The site on the damage-inducible protein CinA, from a Myxococcales bacterium, posed a problem of mixed chemistry. Its helices and loops set acidic side chains and backbone groups among leucines, alanines and glycines, with arginines on a neighbouring loop and strand. A binder had to cover the nonpolar surface while compensating any polar group it cut off from water. All the complexes described here were modelled, and the binding outcomes are predictions drawn from them, not measurements.

The target sequence: MGSVSDLALNLVRALAQRSATVTFAESCTGGLMAATLTEVAGASSVFRGSYVLYSDDEKTRVLGVGSDLIKQHGAVSEACVLALLEGLAEAHGPCYAAAVSGIAGPGGARVGKPVGTVWIAVASPRARFSRRFQFEGDRSAVRRQAVEVGFRGLTKLVHEKESPW

The starting binder, a 120-residue nanobody numbered sequentially along its chain: QVQLQESGGGLVQPGGSLRLSCAASGSSIRISQMGWYRQDPGKGRELVALIMGRWLRVYAGSVKGRFTISRDNAKNTVYLEMSSLKPEDTAVYYCNARPSIFEPNRGEFWGQGTQVTVSS

Folding the sequences together gives this model.
Amino acid sequence: MGSVSDLALNLVRALAQRSATVTFAESCTGGLMAATLTEVAGASSVFRGSYVLYSDDEKTRVLGVGSDLIKQHGAVSEACVLALLEGLAEAHGPCYAAAVSGIAGPGGARVGKPVGTVWIAVASPRARFSRRFQFEGDRSAVRRQAVEVGFRGLTKLVHEKESPW
Amino acid sequence: QVQLQESGGGLVQPGGSLRLSCAASGSSIRISQMGWYRQDPGKGRELVALIMGRWLRVYAGSVKGRFTISRDNAKNTVYLEMSSLKPEDTAVYYCNARPSIFEPNRGEFWGQGTQVTVSS
């Protein structure tokens, strides 16, 4: 079973083994990362908290993503998810983190960013990585795949792999 | 109150290089990001380059690969190394700083601008 629940369990266990913590900044996933992770018993020992920053203004207000950065690059962009990670680091100090911003549909496509486009960034205390993904399926499927990819990427970083993807 | 002082602008031929500097002074306010904007008369300011934290450097597509932003924490100074300059890079360049999310005043600070002119 390759369910998101199994991925959450693996991530919580990996973090716990290293006495490490994790935080999230979620846009299109709407809190699904946090909700899925906290289904795991013992998540409170590794999960510091997270932010659901659905509107562009909230990304600026809460985590300091510059409004001109969003205007010029869009909220669904490498620049935006990396800025969200820097905001998380400022708020929580060095820890494992993920930031997700994308177009879950059915609307919201833009030139060069069709429905299913999701930028995901993951961090360890020492490194940052980001990647654009193109997910298939309806709104729920896009959001679930984004959570799965985020958890896989984070788990690889906790195991000190060279790349999360 | 943070004060931003730009320097390094001027006239240069196409293909040339310039280094802009922006020194921050005055207040003990924590600055989370600094950047460079440019503006043609009558238009809005375009973000050219941004540095935030240890890891994030963002560039406008038109300057990526030619410009490099960097920071000297000891001098409280941010730099823009501009190479392979083109006439399209002609503009007034402004330094910008945004405070940490922990500061009560989250407004922006702006320098006065420095002219960069790229022409034969």
């Amino acid at each position: 079973m390759g369910s998101v629940s199994d991925l959450a369990l693996n991530l919580v266990r990996a973090l716990a083994q290293r006495s490490a913590t994790v935080t999230f900044a979620e846009s299109c996933t709407g809190g699904l990362m946090a909700a899925t992770l906290t289904e795991v018993a013992g998540a409170s020992s590794v999960f510091r908290g997270s932010y659901v920053l659905y509107s562009d203004d909230e990304k600026t207000r809460v985590l300091g993503v510059g409004s001109d950065l969003i205007k010029q690059h869009g909220a669904v962009s490498e620049a935006c998810v990396l800025a969200l990670l820097e905001g998380l680091a400022e708020a929580h100090g060095p820890c494992y983190a993920a930031a997700v911003s994308g177009i879950a549909g059915p609307g919201g496509a833009r030139v060069g960013k069709p429905v299913g486009t999701v930028w995901i960034a993951v961090a360890s205390p020492r490194a940052r990585f980001s990647r654009r993904f193109q997910f298939e399926g309806d709104r729920s499927a896009v959001r679930r795949q984004a959570v799965e990819v985020g958890f896989r990427g984070l788990t690889k970083l906790v195991h000190e792999k060279e790349s999360p993807w | 109150q943070v004060q931003l002082q730009e320097s390094g602008g001027g006239l240069v031929q196409p293909g040339g290089s310039l280094r802009l500097s922006c020194a921050a002074s005055g207040s003990s306010i924590r600055i989370s990001q600094m950047g460079w904007y440019r503006q043609d008369p009558g238009k809005g300011r375009e973000l050219v380059a941004l540095i935030m934290g240890r890891w994030l450097r963002v560039y406008a597509g038109s300057v990526k690969g030619r410009f490099t932003i960097s920071r000297d924490n000891a001098k409280n100074t941010v730099y823009l190394e501009m190479s392979s300059l083109k006439p399209e890079d002609t503009a007034v360049y402004y330094c910008n700083a945004r405070p940490s999310i922990f500061e009560p005043n989250r407004g922006e600070f702006w320098g006065q601008g420095t002219q960069v002119t790229v022409s034969s």

In the starting model, the binder's CDR2 lay against the target through Met52, Trp55, Leu56 and Val58. CDR3 reached target Arg61, Leu63, Asp68, Glu90 and Ala91, while Gln33 of CDR1 hydrogen-bonded to the backbone of target Gly64. The framework took part too, with Tyr37 bonded to target Asp68 and the backbone of Leu47 to target Gln72.

## S100N in CDR3

With S100N in place, the target was predicted to be engaged better than by the starting design. Binder Ser100 had hydrogen-bonded to target Glu90, which the asparagine only grazed. Next door, binder Ile101 gained packing against target Ala91, and binder Phe102 lost its packing against Glu90. The benefit may therefore have come from a resettling of the loop. The mutation was carried forward.

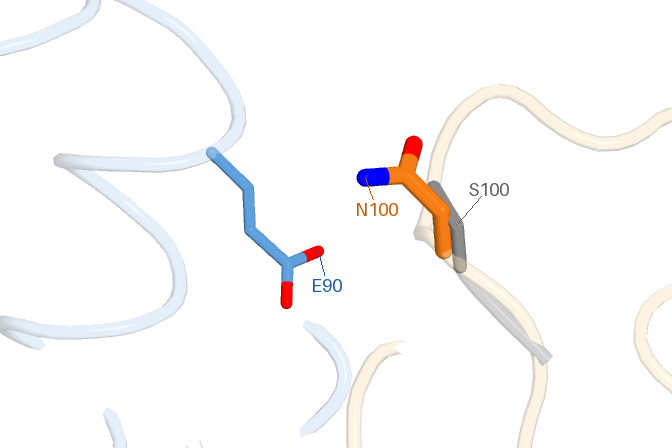
S100N beside target Glu90, with the old side chain in gray, the new one in orange and the target in blue. Dashes in these pictures mark polar contacts in a single prediction; the text follows the consensus of the predictions, so the two can differ.

## R106Y in CDR3

The R106Y mutant was expected to bind far less avidly than the best design so far. Binder Arg106 had hydrogen-bonded to the backbone of target Arg61, and with tyrosine the complex could not be modelled reliably. Probably a rigid ring was a poor substitute for a long, flexible donor reaching toward the target's main chain. Arginine stayed.

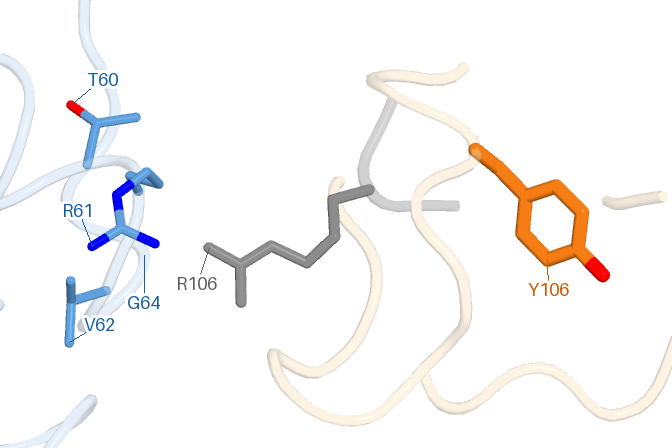
R106Y, laid onto the earlier design's pose, with target Thr60, Arg61, Val62 and Gly64.

## W55I in CDR2

W55I yielded a much looser predicted binder than the best design so far. Binder Trp55 had rested against target Arg126 and Arg128, whereas the mutant's placement was uncertain. An indole offers arginines a broad, electron-rich face, and I suspect that a smaller aliphatic group could not replace it. The mutation was dropped.

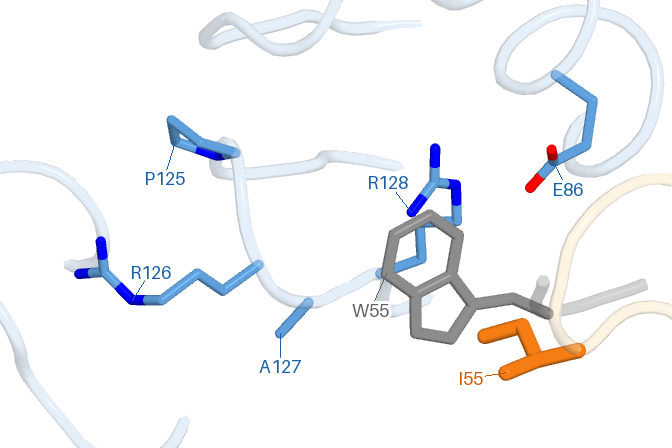
W55I with target Glu86, Pro125, Arg126, Ala127 and Arg128.

## F102L in CDR3

Predicted affinity for F102L was greatly improved over the best design so far. Binder Phe102 had packed against target Ala91, while the leucine only brushed Ala91 and Glu90, and binder Asn100 now settled against that glutamate. Such small contact changes hardly explained so large a gain, though removing the bulky ring may have let the loop sit more comfortably. F102L joined S100N.

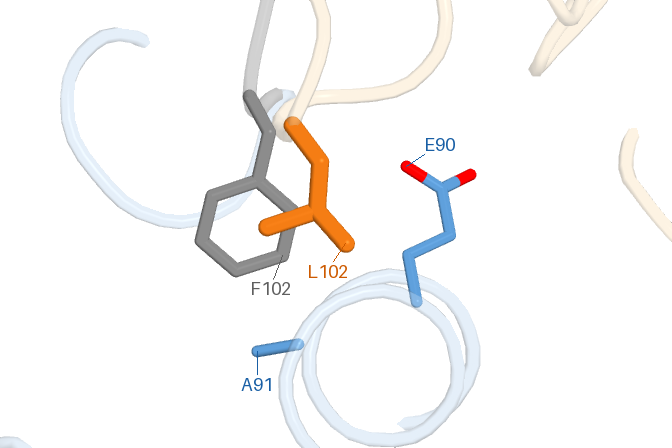
F102L with target Glu90 and Ala91.

## S32K in CDR1

With S32K, the modelled binder engaged the target far worse than the best design so far did. Binder Ser32 had hydrogen-bonded to target Glu90; lysine lay against it without forming a salt bridge. Two bonds to the target backbone also disappeared, from binder Gln33 to Gly64 and from binder Arg106 to Thr60, a partner it had in the current best model. Lysine was plausibly too long for the spot despite its complementary charge, and serine was retained.

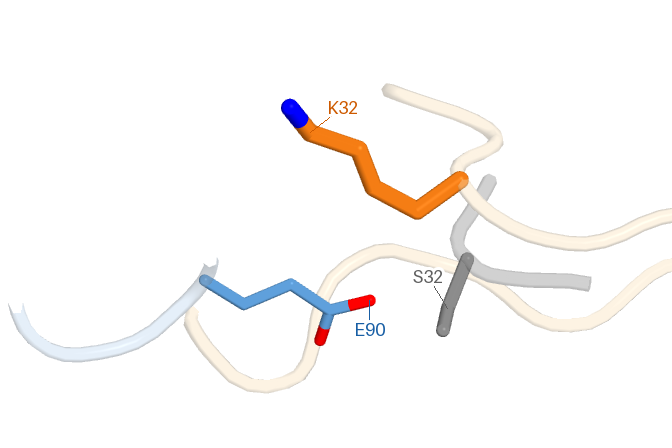
S32K beside target Glu90.

## I101Y in CDR3

The I101Y mutant was predicted to bind much less avidly than the best design so far. Binder Ile101 had nestled against target Leu63, Glu90 and Ala91, with its backbone hydrogen-bonded to Glu90. No trustworthy arrangement emerged for tyrosine. A large ring with a polar tip likely fitted poorly where a compact hydrocarbon had sat, and the mutation was discarded.

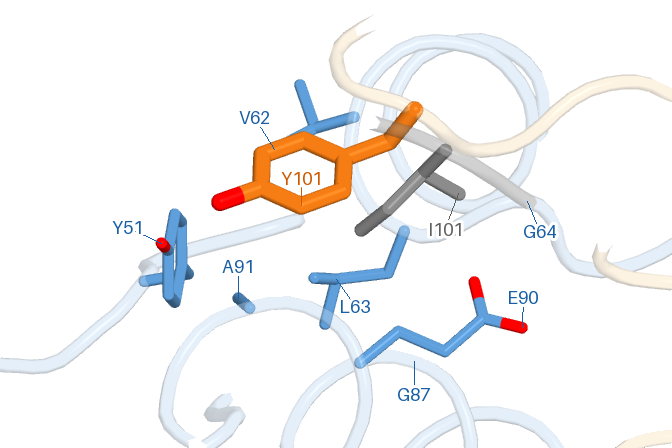
I101Y with target Tyr51, Val62, Leu63, Gly64, Gly87, Glu90 and Ala91.

## G53N in CDR2

G53N, applied to the best design so far, gave a far looser binder in the prediction. Binder Gly53 had made only glancing contact with target Glu86, and the mutant could not be placed with confidence, so the contacts offered no explanation. Glycine needs little room and adopts backbone angles that other residues resist; either property could have mattered. It remained in place.

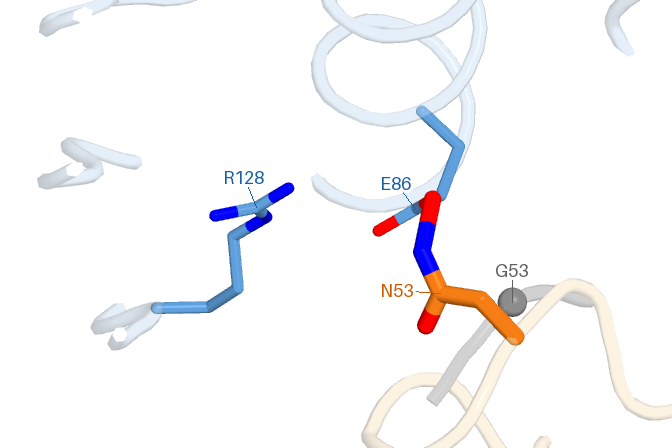
G53N with target Glu86 and Arg128.

## Q33R in CDR1

Computed affinity for Q33R was severely compromised relative to the best design so far. Binder Gln33 had hydrogen-bonded to the backbone of target Gly64, and arginine left the binding geometry unresolved. Since arginine can also donate hydrogen bonds, its extra length or charge was the likelier trouble. Glutamine was kept.

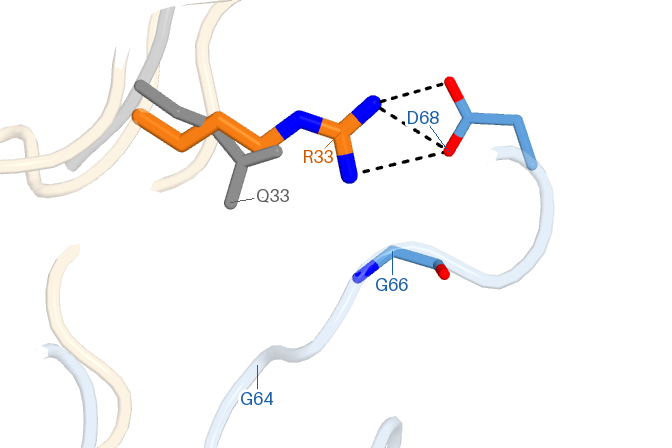
Q33R with target Gly64, Gly66 and Asp68.

## L102R in CDR3

With L102R in place, the target was predicted to be engaged about as well as by the best design so far. Where binder Leu102 had skimmed target Glu90 and Ala91, arginine packed against the first and hydrogen-bonded to the backbone of the second. The cost of ordering and desolvating it may have cancelled those gains. The position evidently tolerated two quite different nonaromatic side chains, and leucine stayed.

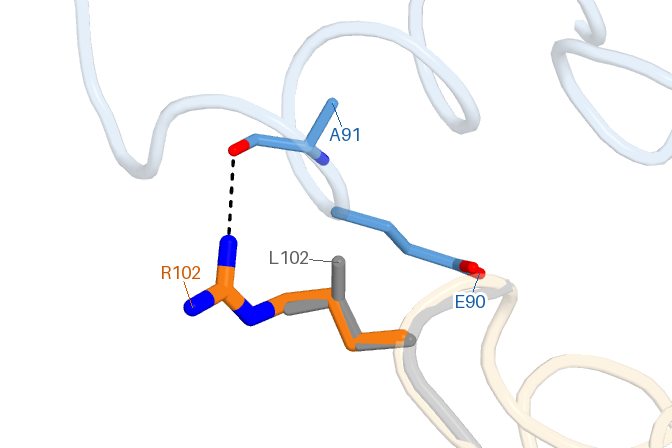
L102R with target Glu90 and Ala91.

## Y59F in CDR2

The Y59F mutant was expected to bind much as the best design so far did. Binder Tyr59 had only marginal contact with target His73, and so did phenylalanine. The hydroxyl apparently contributed little to the interface. The mutation was not adopted.

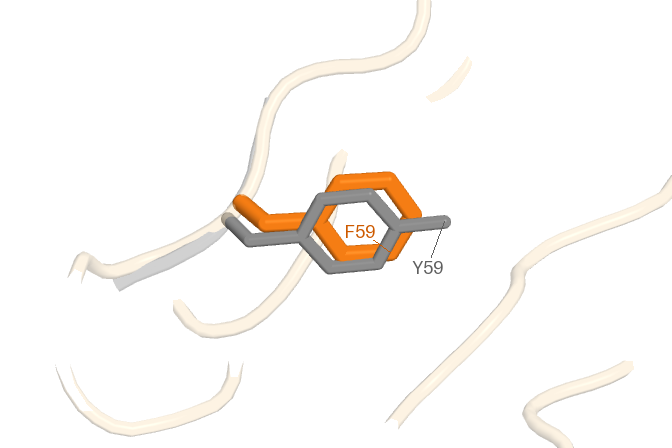
Y59F, with no target residue close enough to be drawn.

## G53K in CDR2

G53K produced a far looser predicted binder than the best design so far. Like binder Gly53, the lysine scarcely reached target Glu86. The backbones of binder Arg54 and Trp55 gained hydrogen bonds to that glutamate, and Arg54 packed against target Ala89. However, Trp55 lost its packing against target Arg126, and the bonds from binder Gln33 to target Gly64 and binder Leu47 to target Gln72 broke. This suggested that accommodating a side chain shifted the loop at the expense of the wider interface, and glycine was retained.

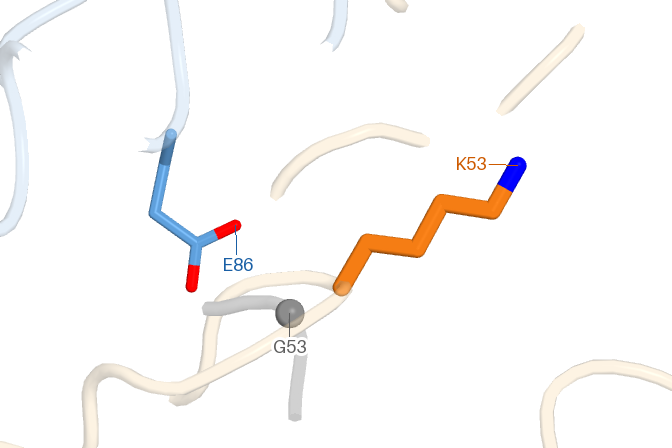
G53K beside target Glu86.

## V58N in CDR2

Predicted affinity for V58N fell far below that of the best design so far. Binder Val58 had packed against target His73 and Ala79. Asparagine instead hydrogen-bonded to target Gln72 and His73, and the backbone of binder Tyr59 took over from that of Leu47 in bonding to Gln72. Binder Arg106 also lost its bond to target Thr60. The new polar contacts, which must compete with water, seemingly could not repay the lost nonpolar packing. Valine stayed.

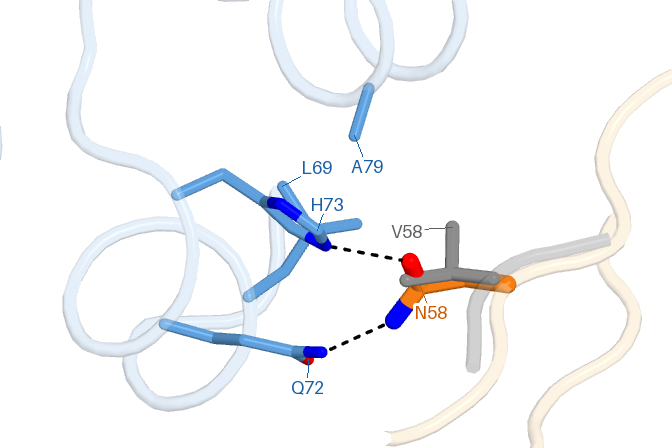
V58N with target Leu69, Gln72, His73 and Ala79.

## G53D in CDR2

With G53D, modelled engagement of the target was far worse than for the best design so far. Contact with target Glu86 remained minimal. Binder Trp55 again came away from target Arg126, while binder Gln33 and Arg106 lost their bonds to the target backbone at Gly64 and Thr60. Charge repulsion alone was an unlikely cause, because neutral, positive and negative replacements had all fared badly. The common factor appeared to be the loss of glycine, which was kept.

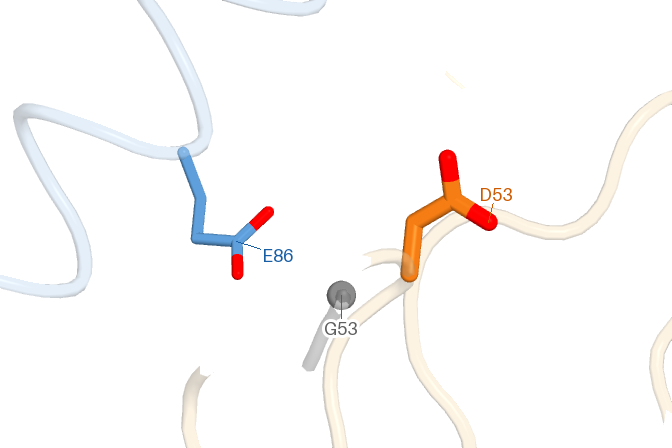
G53D beside target Glu86.

## M52R in CDR2

The M52R mutant was predicted to bind more avidly than the best design so far. Binder Met52 had lain against target Ala83 and Glu86. Arginine hydrogen-bonded to the target backbone at Leu63, Gly64 and Ala83, packed against Gly64 and Glu86, and formed a salt bridge with Glu90. Elsewhere, binder Arg98 regained the salt bridge to target Asp68 seen in the starting model, and binder Gln33 gave up its bond to target Gly64.

Arginine probably suited this spot because its stem preserved methionine-like packing while its guanidinium satisfied a cluster of carbonyls and a carboxylate. The mutation was carried forward.

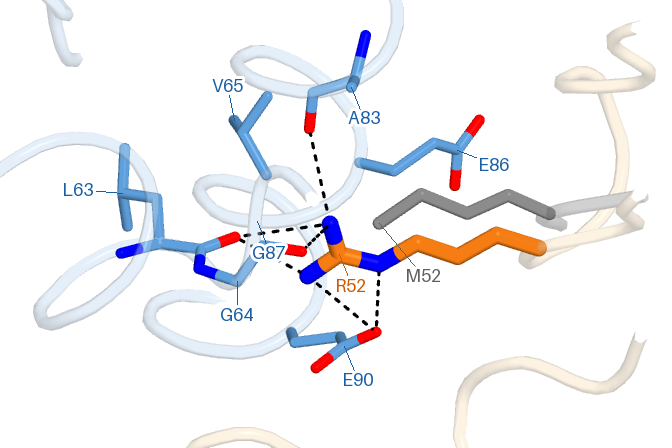
M52R with target Leu63, Gly64, Val65, Ala83, Glu86, Gly87 and Glu90.

## I101N in CDR3

I101N, applied to the best design so far, yielded much looser computed binding. Binder Ile101 had by then covered target Leu63, Gly87, Glu90 and Ala91, with its backbone still bonded to Glu90. Of these contacts asparagine kept only Leu63, adding a hydrogen bond to the backbone of target Val62, and binder Asn100 lost its packing against target Glu90. Together with the tyrosine result, this pointed to a need for both the shape and the nonpolar character of isoleucine, which stayed.

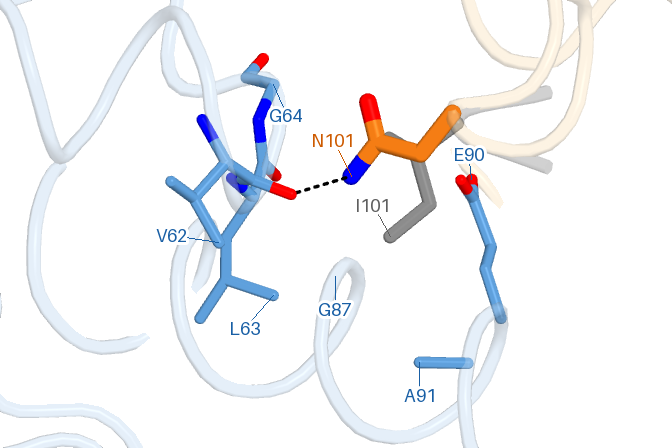
I101N with target Val62, Leu63, Gly64, Gly87, Glu90 and Ala91.

## What the predictions favored

The best design overall combined M52R, S100N and F102L. It was predicted to bind far better than the starting nanobody, and its interface was modelled with confidence.

Its sequence: QVQLQESGGGLVQPGGSLRLSCAASGSSIRISQMGWYRQDPGKGRELVALIRGRWLRVYAGSVKGRFTISRDNAKNTVYLEMSSLKPEDTAVYYCNARPNILEPNRGEFWGQGTQVTVSS

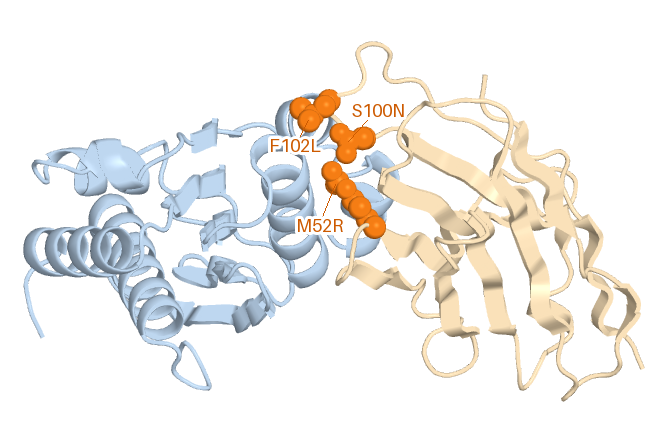
The whole final complex, with the target in pale blue, the binder in pale orange and the side chains that differ from the start as orange spheres.

The predictions favored well-placed donors for the target's acids and backbone. Target Glu90 was met by binder Ser32, Arg52, Asn100 and the backbone of Ile101, and target Asp68 by binder Tyr37 and Arg98, neither of which was varied. Arginines at binder positions 52 and 106 held the target's main chain. For packing, the models preferred the binder's broad Trp55 against the target arginines, and its branched aliphatic Val58 and Ile101 against patches containing alanine. Binder Leu56, also never varied, covered target Leu82, Ala83 and Glu86. Binder position 102 did better with leucine or arginine than with phenylalanine, and position 59 could do without its hydroxyl.

On the binder, the predictions argued against replacing Gly53, putting long cations at 32 or 33, shrinking Trp55, or introducing tyrosine at 101 or 106. They also disfavored trading nonpolar packing at 58 or 101 for hydrogen bonds. New polar contacts were rewarded at position 52, where the side chain that made them still packed against the target.